The starting design was a 69-residue minibinder, two helices joined by a short loop, modelled against a largely helical face of a methyl-accepting chemotaxis protein from an unclassified Paraburkholderia.

Target sequence, possibly one domain of the protein: MAAARAGSQGRGIAVVAGEVRVLAQRSAEAAKEVRQLIVASDACVKDGATQVDDAGSTITAVVGSSARVTGIMSEIHDACQQQTLQIGEVREMIASLEHSTQPGAFARQQLLVSAWRHNPIFNSIEIVRAAGARTSIRFCRL

Starting binder sequence: SSIVRLLAQLASNNRSMAARLEDIAEILDDDGDDDDDELVDKLRETAASNKQNSDRLDVLIAIEKAASA

Folding the sequences together gives this model.
Amino acid sequence: MAAARAGSQGRGIAVVAGEVRVLAQRSAEAAKEVRQLIVASDACVKDGATQVDDAGSTITAVVGSSARVTGIMSEIHDACQQQTLQIGEVREMIASLEHSTQPGAFARQQLLVSAWRHNPIFNSIEIVRAAGARTSIRFCRL
Amino acid sequence: SSIVRLLAQLASNNRSMAARLEDIAEILDDDGDDDDDELVDKLRETAASNKQNSDRLDVLIAIEKAASA
């Protein structure tokens, strides 16, 4: 009642004050919506950080397994190199027996040819290469 | 004899290769990745081939020892 009896100047101020109050309410509602979006965005970021931490633990486990595989592959590589040298010695013995007149030379030559022919070294080298390539691809996918 | 020594070295290397190939197959199999199933099978087949060749070489060693006696 007192505001309604104010002069035309008072009515104009009262109208502006009402408009400022409505704008303040809309601004408060917008601020609340922005805070709610910030809270939701923060939860999403924390979820992503947790997933990154889980990936980090998985990478650590993979690095440990990779070190074991790399060590085993090195042992296999060394064994393949030694076997290649030993097969070369078998070849040399086969060649020396070819011209021998000693008793049993032919039988010993055939025994060594069997050892040379049935050696699975090429299959072992191929599968070692495949295992190394697969291990490398697995680490790249992380 | 030098033949027996060479055959024994080959047999020992094949046996070690078989063991190492089985070790890798077990590591890959433990991961449970279906993409590795074919590779694991091939690793185990190659390990078995190396073990079989080691057994064959042991027979050849026995033959050579008998021929040398």

Helix 1 of the binder ran from Ile3, against target Met93 and Arg108, through Met17, against target Ile76 and Cys80, to Ile27, against target Arg68 and Val69. Around the loop, the binder's Asp31, Asp33, Asp35 and Asp36 formed an acidic cluster facing target Arg134 and Arg138. Helix 2 returned past target Ile127, Pro120 and Ala115, ending with a salt bridge from its Glu64 to target Arg108.

All structures and changes in binding here were computed, not measured. Each mutant was made from, and compared with, the best design up to that point, called the reference.

When K42R/S49E was introduced into the starting design, predicted binding improved. Binder Ser49 had only grazed target Pro120, whereas the longer Glu49 lay against the proline and reached target Asn123 with a hydrogen bond. Arg42 rested on target Ile127 as the lysine had, and binder Asn14 lost its hydrogen bond to target Gln83. The new contacts pointed toward Glu49, but neither substitution was tested alone. Both were carried into the new reference.

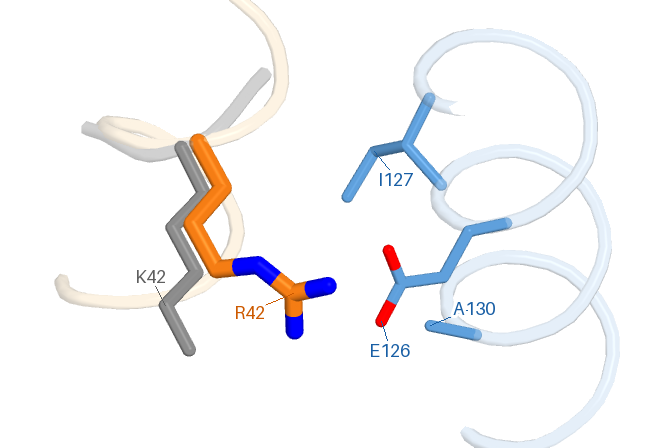
K42R beside target Glu126, Ile127 and Ala130, with the old side chain in gray, the new one in orange and target residues in blue. Throughout, dashed lines are the polar contacts of just the one model drawn; the text counts only contacts that most of the models share.

The D35E mutant was expected to bind about as well as the reference. Aspartate and glutamate alike made only glancing contact with target Arg134, so the extra methylene preserved the charge without adding an interaction. Asp35 stayed.

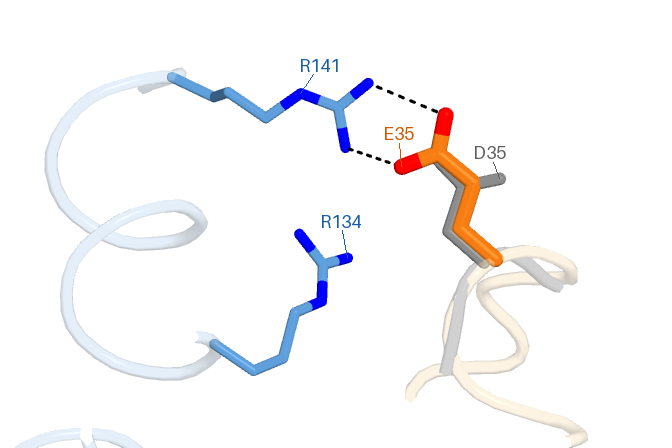
D35E with target Arg134 and Arg141.

Scored L7Y. Verdict: a large predicted loss. Binder Leu7 had made a hydrophobic contact with target Leu111, and with tyrosine there the binder could not be placed on the target with confidence. The site may have lacked room for a rigid ring with a polar tip, though no reliable structure was available to confirm this. Leu7 was kept.

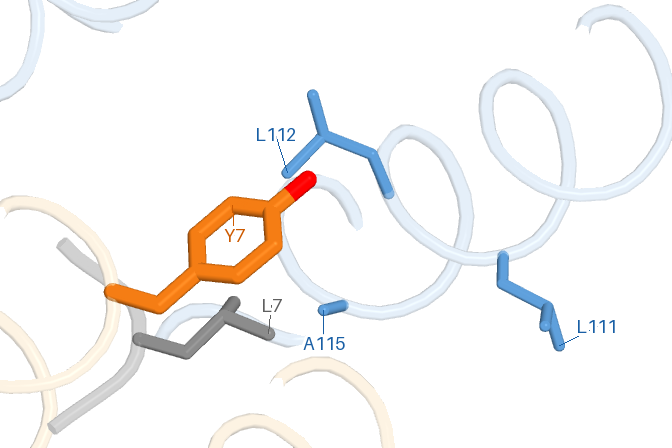
L7Y with target Leu111, Leu112 and Ala115.

With I63V in the reference, modelled binding was essentially unchanged. Both side chains merely brushed target Leu111, which suggested that the deleted methyl group had contributed little. Binder Leu6 lost its contact with target Gln86 at no evident cost. The reference remained as it was.

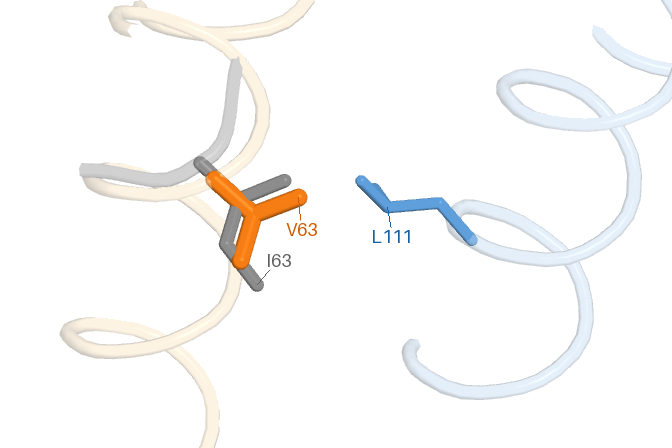
I63V beside target Leu111.

The N14Y/S68D mutant was predicted to bind less tightly than the reference. Binder Asn14 had sat loosely near target Gln83, Asn119 and Pro120; tyrosine pressed against the glutamine and proline and hydrogen-bonded to the asparagine. Binder Ser68 had skimmed target Arg108, while Asp68 found no steady partner. Elsewhere, binder Asn53 gained a hydrogen bond to the backbone of target Ala115, but Ile3, Leu6 and Leu7 lost contact with target Arg108, Val90 and Leu111, respectively. The ring may have levered the start of helix 1 away, although the aspartate could have shared the blame. Neither was retained.

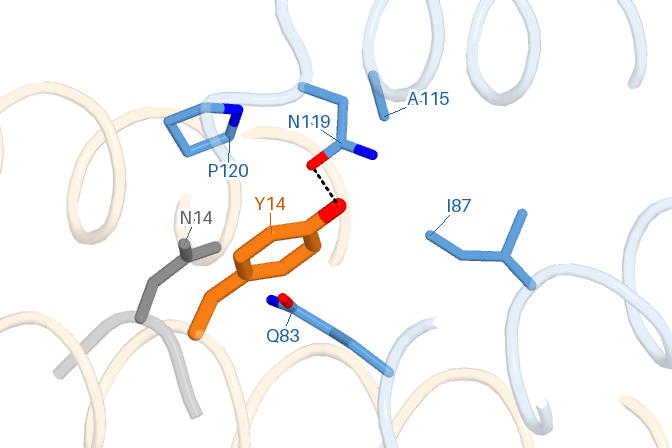
N14Y among target Gln83, Ile87, Ala115, Asn119 and Pro120.

Scored L28D/L60W. Verdict: a large loss in computed binding. Binder Leu28 had hardly reached target Arg138, and Asp28 formed salt bridges with both that residue and target Arg134. Trp60 kept the leucine's contacts with target Leu111 and Ala115 and added Ser114. Against this, binder Asp33 lost its salt bridge to target Arg134, Arg56 its hydrogen bond to target Ser114, and Leu6 its contact with target Gln86. The new side chains seemed to compete with existing partners, and another carboxylate near the acidic loop may have been costly. The pair was dropped.

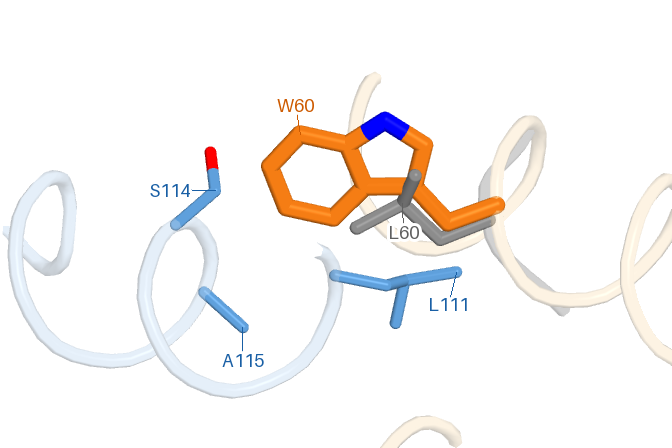
L60W with target Leu111, Ser114 and Ala115.

Introducing D36N/L39A weakened predicted binding. Binder Asp36 had formed salt bridges with target Arg134 and Arg138, whereas neutral Asn36 scarcely met the former. Leu39 had spanned target Ile127, Ala131 and Arg134, of which alanine reached only the arginine. Binder Asp33 also lost its bridge to that arginine, and Glu49 and Asn50 slipped off target Pro120. Charge and hydrophobic surface were removed together, so either could have been responsible. The reference stood.

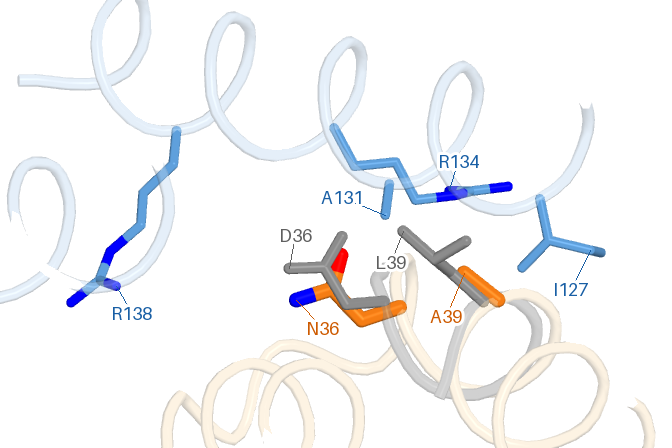
L39A and D36N with target Ile127, Ala131, Arg134 and Arg138.

The N13I/L28F mutant was expected to bind more tightly than the reference. Binder Asn13 had touched target Gln83 and hydrogen-bonded to Gln86; isoleucine gave up the bond and settled across target Ala79, Gln82 and Gln83. Phe28 reached target Ala131 and Arg134, where leucine had made little contact. Glutamine and arginine have aliphatic stems beneath their polar ends, and covering these and the nearby alanines plausibly helped, though the share of each substitution was unknown. Binder Met17 lost contact with target Ser124. This mutant became the reference.

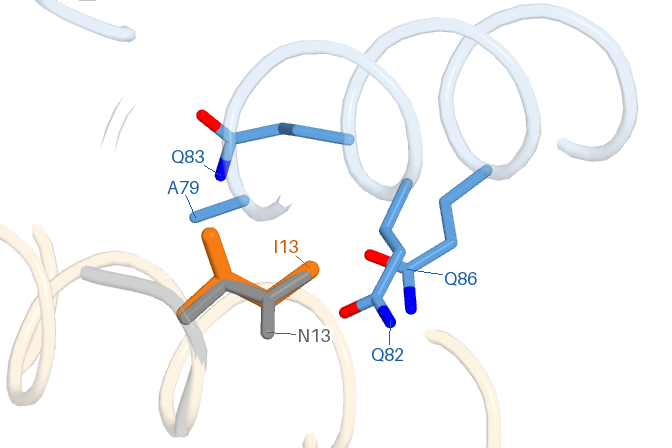
N13I with target Ala79, Gln82, Gln83 and Gln86.

Scored F28I. Verdict: a large predicted loss. The binder's phenyl ring had lain against target Ala131 and Arg134, while the shorter, β-branched isoleucine only grazed target Thr135 and Arg138. Binder Met17 recovered target Ser124, but Ile13 and Leu21 came away from target Ala79 and Ile76, and Asp31 lost a hydrogen bond to target Ser65. This single substitution suggested that position 28 needed the reach or flat face of the ring as well as hydrophobicity. Phe28 stayed.

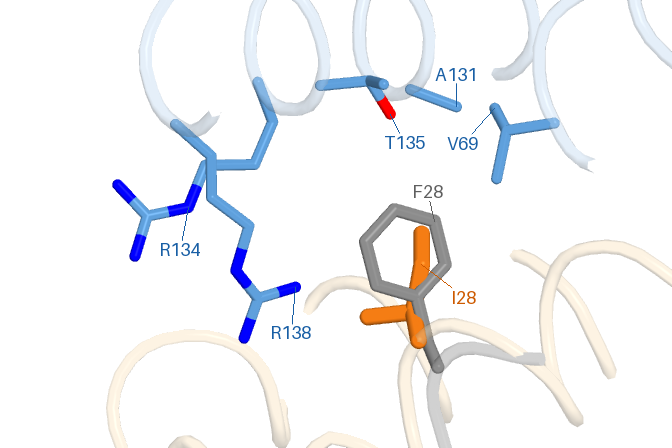
F28I among target Val69, Ala131, Arg134, Thr135 and Arg138.

When D31N/E64R was put into the reference, modelled binding fell sharply. Binder Asn31 still hydrogen-bonded to target Arg138, but lacked the aspartate's salt bridge to it and its hydrogen bond to target Ser65. Arg64 touched target Leu111 while placing a positive charge beside target Arg108, formerly the salt-bridge partner of Glu64. Binder Gln9 and Asn14 gained hydrogen bonds, and Leu7, Ile13 and Leu60 lost some packing. Poorer charge pairing at both ends of the binder was the likely cause, and both acids were kept.

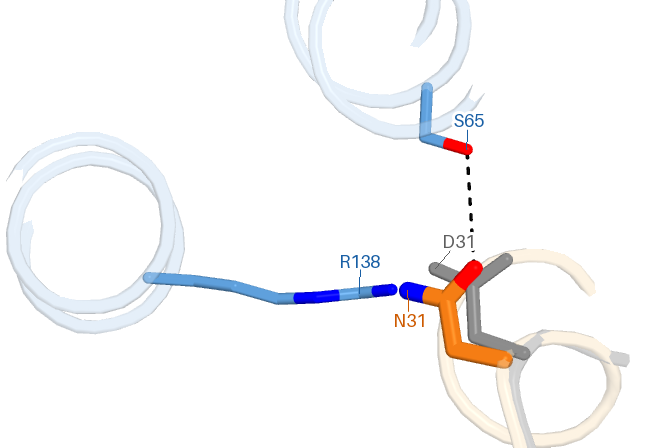
D31N with target Ser65 and Arg138.

The I13Q/I27D mutant was predicted to hold the target less tightly than the reference did. Gln13 hydrogen-bonded to target Gln86 but surrendered the isoleucine's packing across target Ala79, Gln82 and Gln83. Binder Ile27 had covered target Ser65, Arg68 and Val69; Asp27 still touched the valine, hydrogen-bonded to the serine and made salt bridges to target Arg68 and Arg138. Among other shifts, binder Asp31 lost its own bond to that serine, and Leu7 left target Leu111. The new polar interactions apparently did not repay the lost nonpolar contact and the cost of shedding water. Both isoleucines remained.

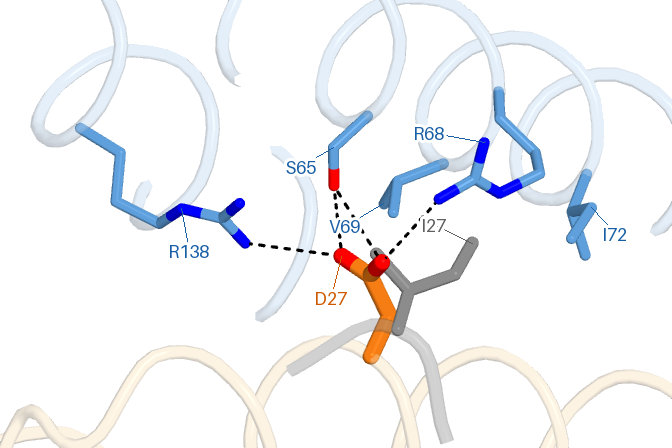
I27D with target Ser65, Arg68, Val69, Ile72 and Arg138.

Scored M17I. Verdict: a predicted gain. Binder Met17 had contacted target Ile76, Ala79 and Cys80, and isoleucine kept only Ala79, so the local contacts did not explain the result. Nearby, however, binder Leu10 gained packing and a backbone hydrogen bond with target Gln83, and binder Asn14 hydrogen-bonded to the same glutamine. The more compact side chain may have let this stretch of helix 1 seat better. Ile17 was carried into the reference.

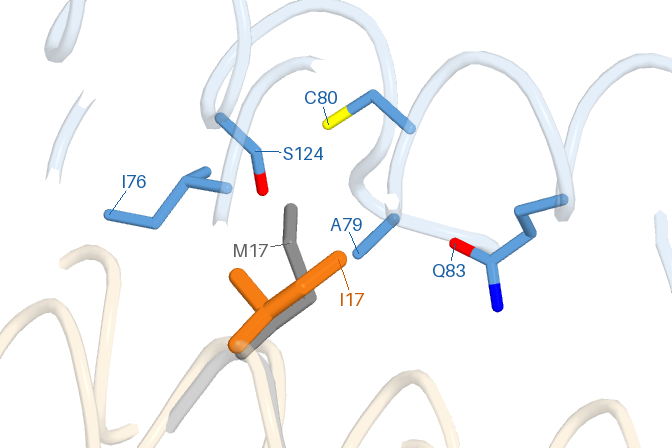
M17I among target Ile76, Ala79, Cys80, Gln83 and Ser124.

On introducing L43R, predicted binding was greatly weakened. Binder Leu43 had rested against target Ile127, and the arginine mutant gave no dependable arrangement of the complex. A long, charged side chain was probably hard to accommodate on this nonpolar patch. Leu43 was retained.

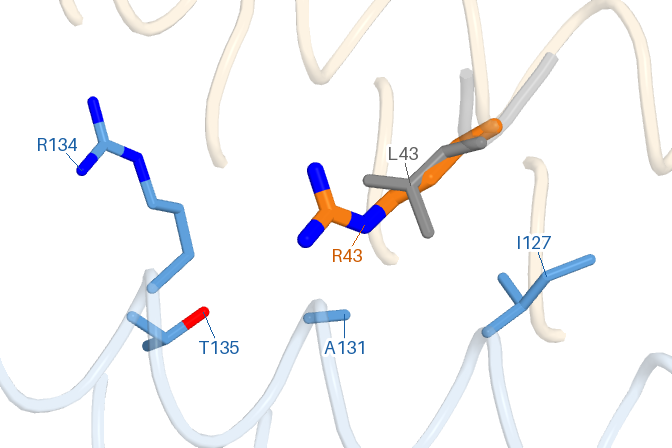
L43R with target Ile127, Ala131, Arg134 and Thr135.

The R42I mutant was expected to bind far less tightly than the reference. Both residues contacted target Ile127, so that contact offered no explanation. The losses lay elsewhere: the backbone hydrogen bond from binder Leu10 to target Gln83, and the packing of binder Asp36 and Thr46 against target Arg134 and Ser124. Lysine and arginine, both accommodated here, are long, positive and favorable in helices, and a β-branched hydrophobe may have disturbed how helix 2 sat. Arg42 stayed.

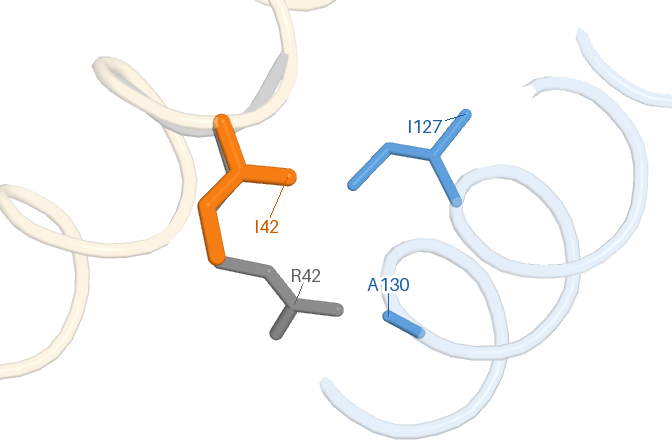
R42I beside target Ile127 and Ala130.

Scored L6W/L21V. Verdict: a large loss in modelled binding. Binder Leu6 had fitted among target Gln86, Glu89, Val90 and Met93, whereas the bulkier tryptophan met only Gln86 and Met93. Val21 kept target Ile76 but fell short of target Ile127, which leucine had also reached. Contacts shifted in both directions elsewhere, including loss of binder Leu10's backbone hydrogen bond to target Gln83. One side chain may have been too large and the other too small, but their effects were not separated. Neither was adopted.

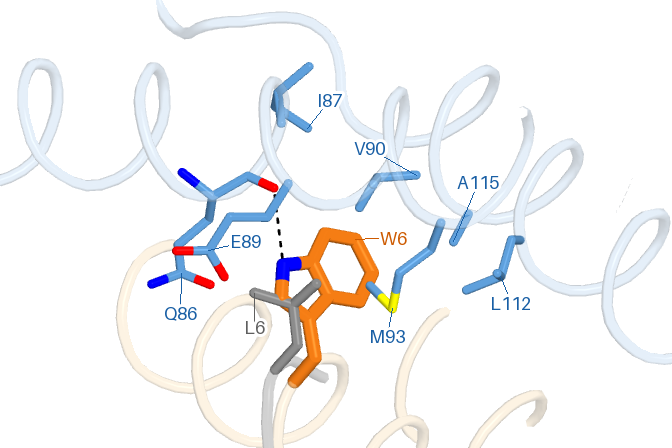
L6W with target residues including Gln86, Glu89, Val90 and Met93.

Adding S2V to the reference left computed binding about the same. Valine made proper contact with target Met93, which serine had only brushed. Binder Ile63 also gained target Leu111, while Leu6 lost target Gln86. Extra contact at the tip of the helix seemed to be worth little, and Ser2 was kept.

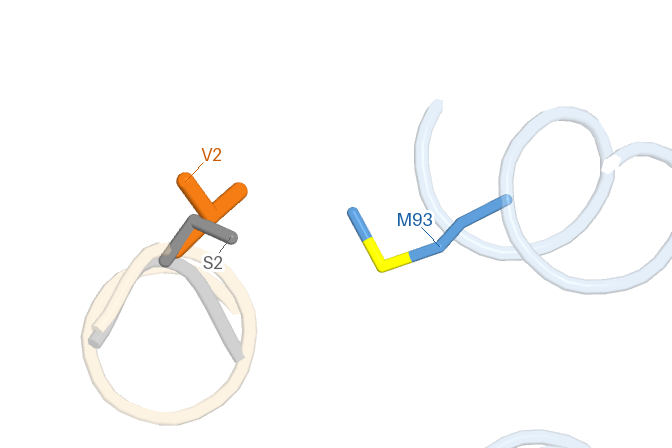
S2V beside target Met93.

The L43Y mutant was predicted to bind much more weakly than the reference. Tyrosine left the leucine's partner, target Ile127, to reach target Met73 and Ala131 and hydrogen-bond to Thr135. Far along the binder, Leu7, Leu10 and Ile13 picked up contacts, but Ile3 lost target Arg108 and Leu6 lost target Gln86 and Val90. Accommodating the ring appeared to shift the whole binder. Together with L43R, this suggested a site poorly suited to larger side chains with polar ends. The reference was unchanged.

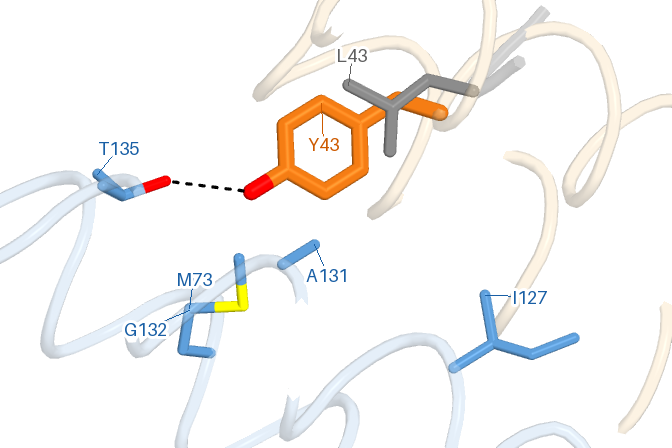
L43Y among target Met73, Ile127, Ala131, Gly132 and Thr135.

Scored I24V/D31N. Verdict: a predicted loss. Val24 kept the isoleucine's contact with target Ile72 and added Met73, and binder Ile63 gained target Leu111. Asn31 lay against target Arg138 without the aspartate's salt bridge. The missing charge was the more obvious explanation, consistent with D31N/E64R, although D31N was never examined alone. The pair was set aside.

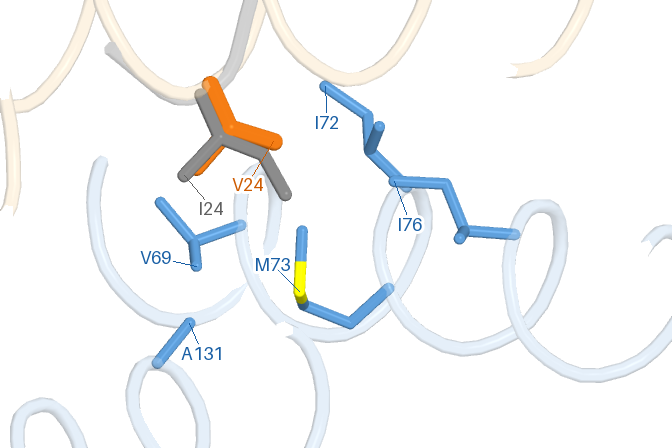
I24V with target Val69, Ile72, Met73, Ile76 and Ala131.

When L10I/N53W was introduced, modelled binding was weakened. Ile10 preserved the backbone hydrogen bond to target Gln83 and the contact with target Gln86, but no longer packed against Gln83. Binder Asn53 had touched only target Pro120, while tryptophan also spread over target Ser114, Ala115, His118 and Asn119. Meanwhile binder Asn50 lost target Pro120, Arg56 lost its hydrogen bond to the backbone of target Ser114, and Phe28 lost target Val69, though Ile27 gained target Ser65. The indole may have displaced its neighbors, or isoleucine may have fitted less well at position 10. Neither was carried forward.

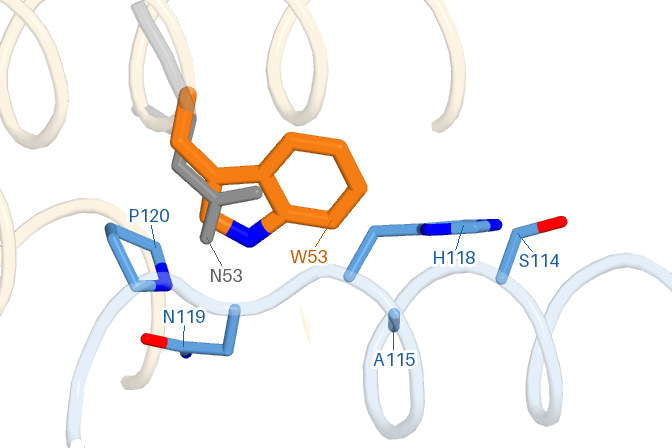
N53W with target Ser114, Ala115, His118, Asn119 and Pro120.

The best design overall was the reference established by M17I, carrying N13I/M17I/L28F/K42R/S49E. It was predicted to bind far better than the starting design, and its interface was modelled with confidence.

Final binder sequence: SSIVRLLAQLASINRSIAARLEDIAEIFDDDGDDDDDELVDRLRETAAENKQNSDRLDVLIAIEKAASA

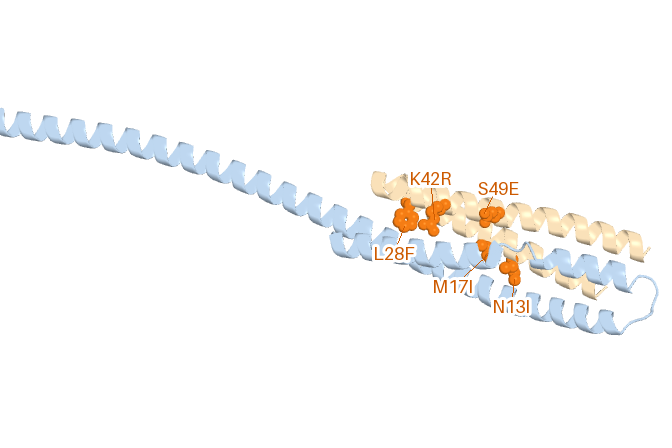
The final complex, with the target in pale blue, the binder in pale orange and the side chains that differ from the start as orange spheres.

Taken together, the predictions favored mostly medium-sized aliphatic side chains along binder helix 1: leucines at 6 and 7 against target Val90, Met93 and Leu111, isoleucines at 13 and 17 over target Ala79, Leu21 between target Ile76 and Ile127, and Ile27 against target Val69. Position 28 did best with a phenyl ring reaching target Arg134, and the backbone of binder Leu10, along with Asn14, supplied hydrogen bonds to target Gln83. On helix 2 they favored leucines at 39 and 43 on the target surface from Ile127 to Arg134, a long basic residue at 42, and Glu49 reaching target Asn123. Acids at binder positions 31, 36 and 64 matched target Arg138, Arg134 and Arg108. The preferences at 7, 17, 28, 42 and 43 rested on single substitutions and were the firmest, while the others came from pairs or from contacts alone. Positions 2, 35 and 63 tolerated the modest changes tried.

The predictions disfavored tyrosine at 7, arginine or tyrosine at 43, and isoleucine at 28 or 42. They also went against paired substitutions that neutralized or reversed the arginine-facing acids, put aspartate at 27 or 28, shortened the leucine at 21 or 39, or placed large aromatics at 6, 14, 53 or 60. Several of those mutants gained contacts locally while losing them elsewhere, so a side chain was best judged by how the whole binder sat with it in place.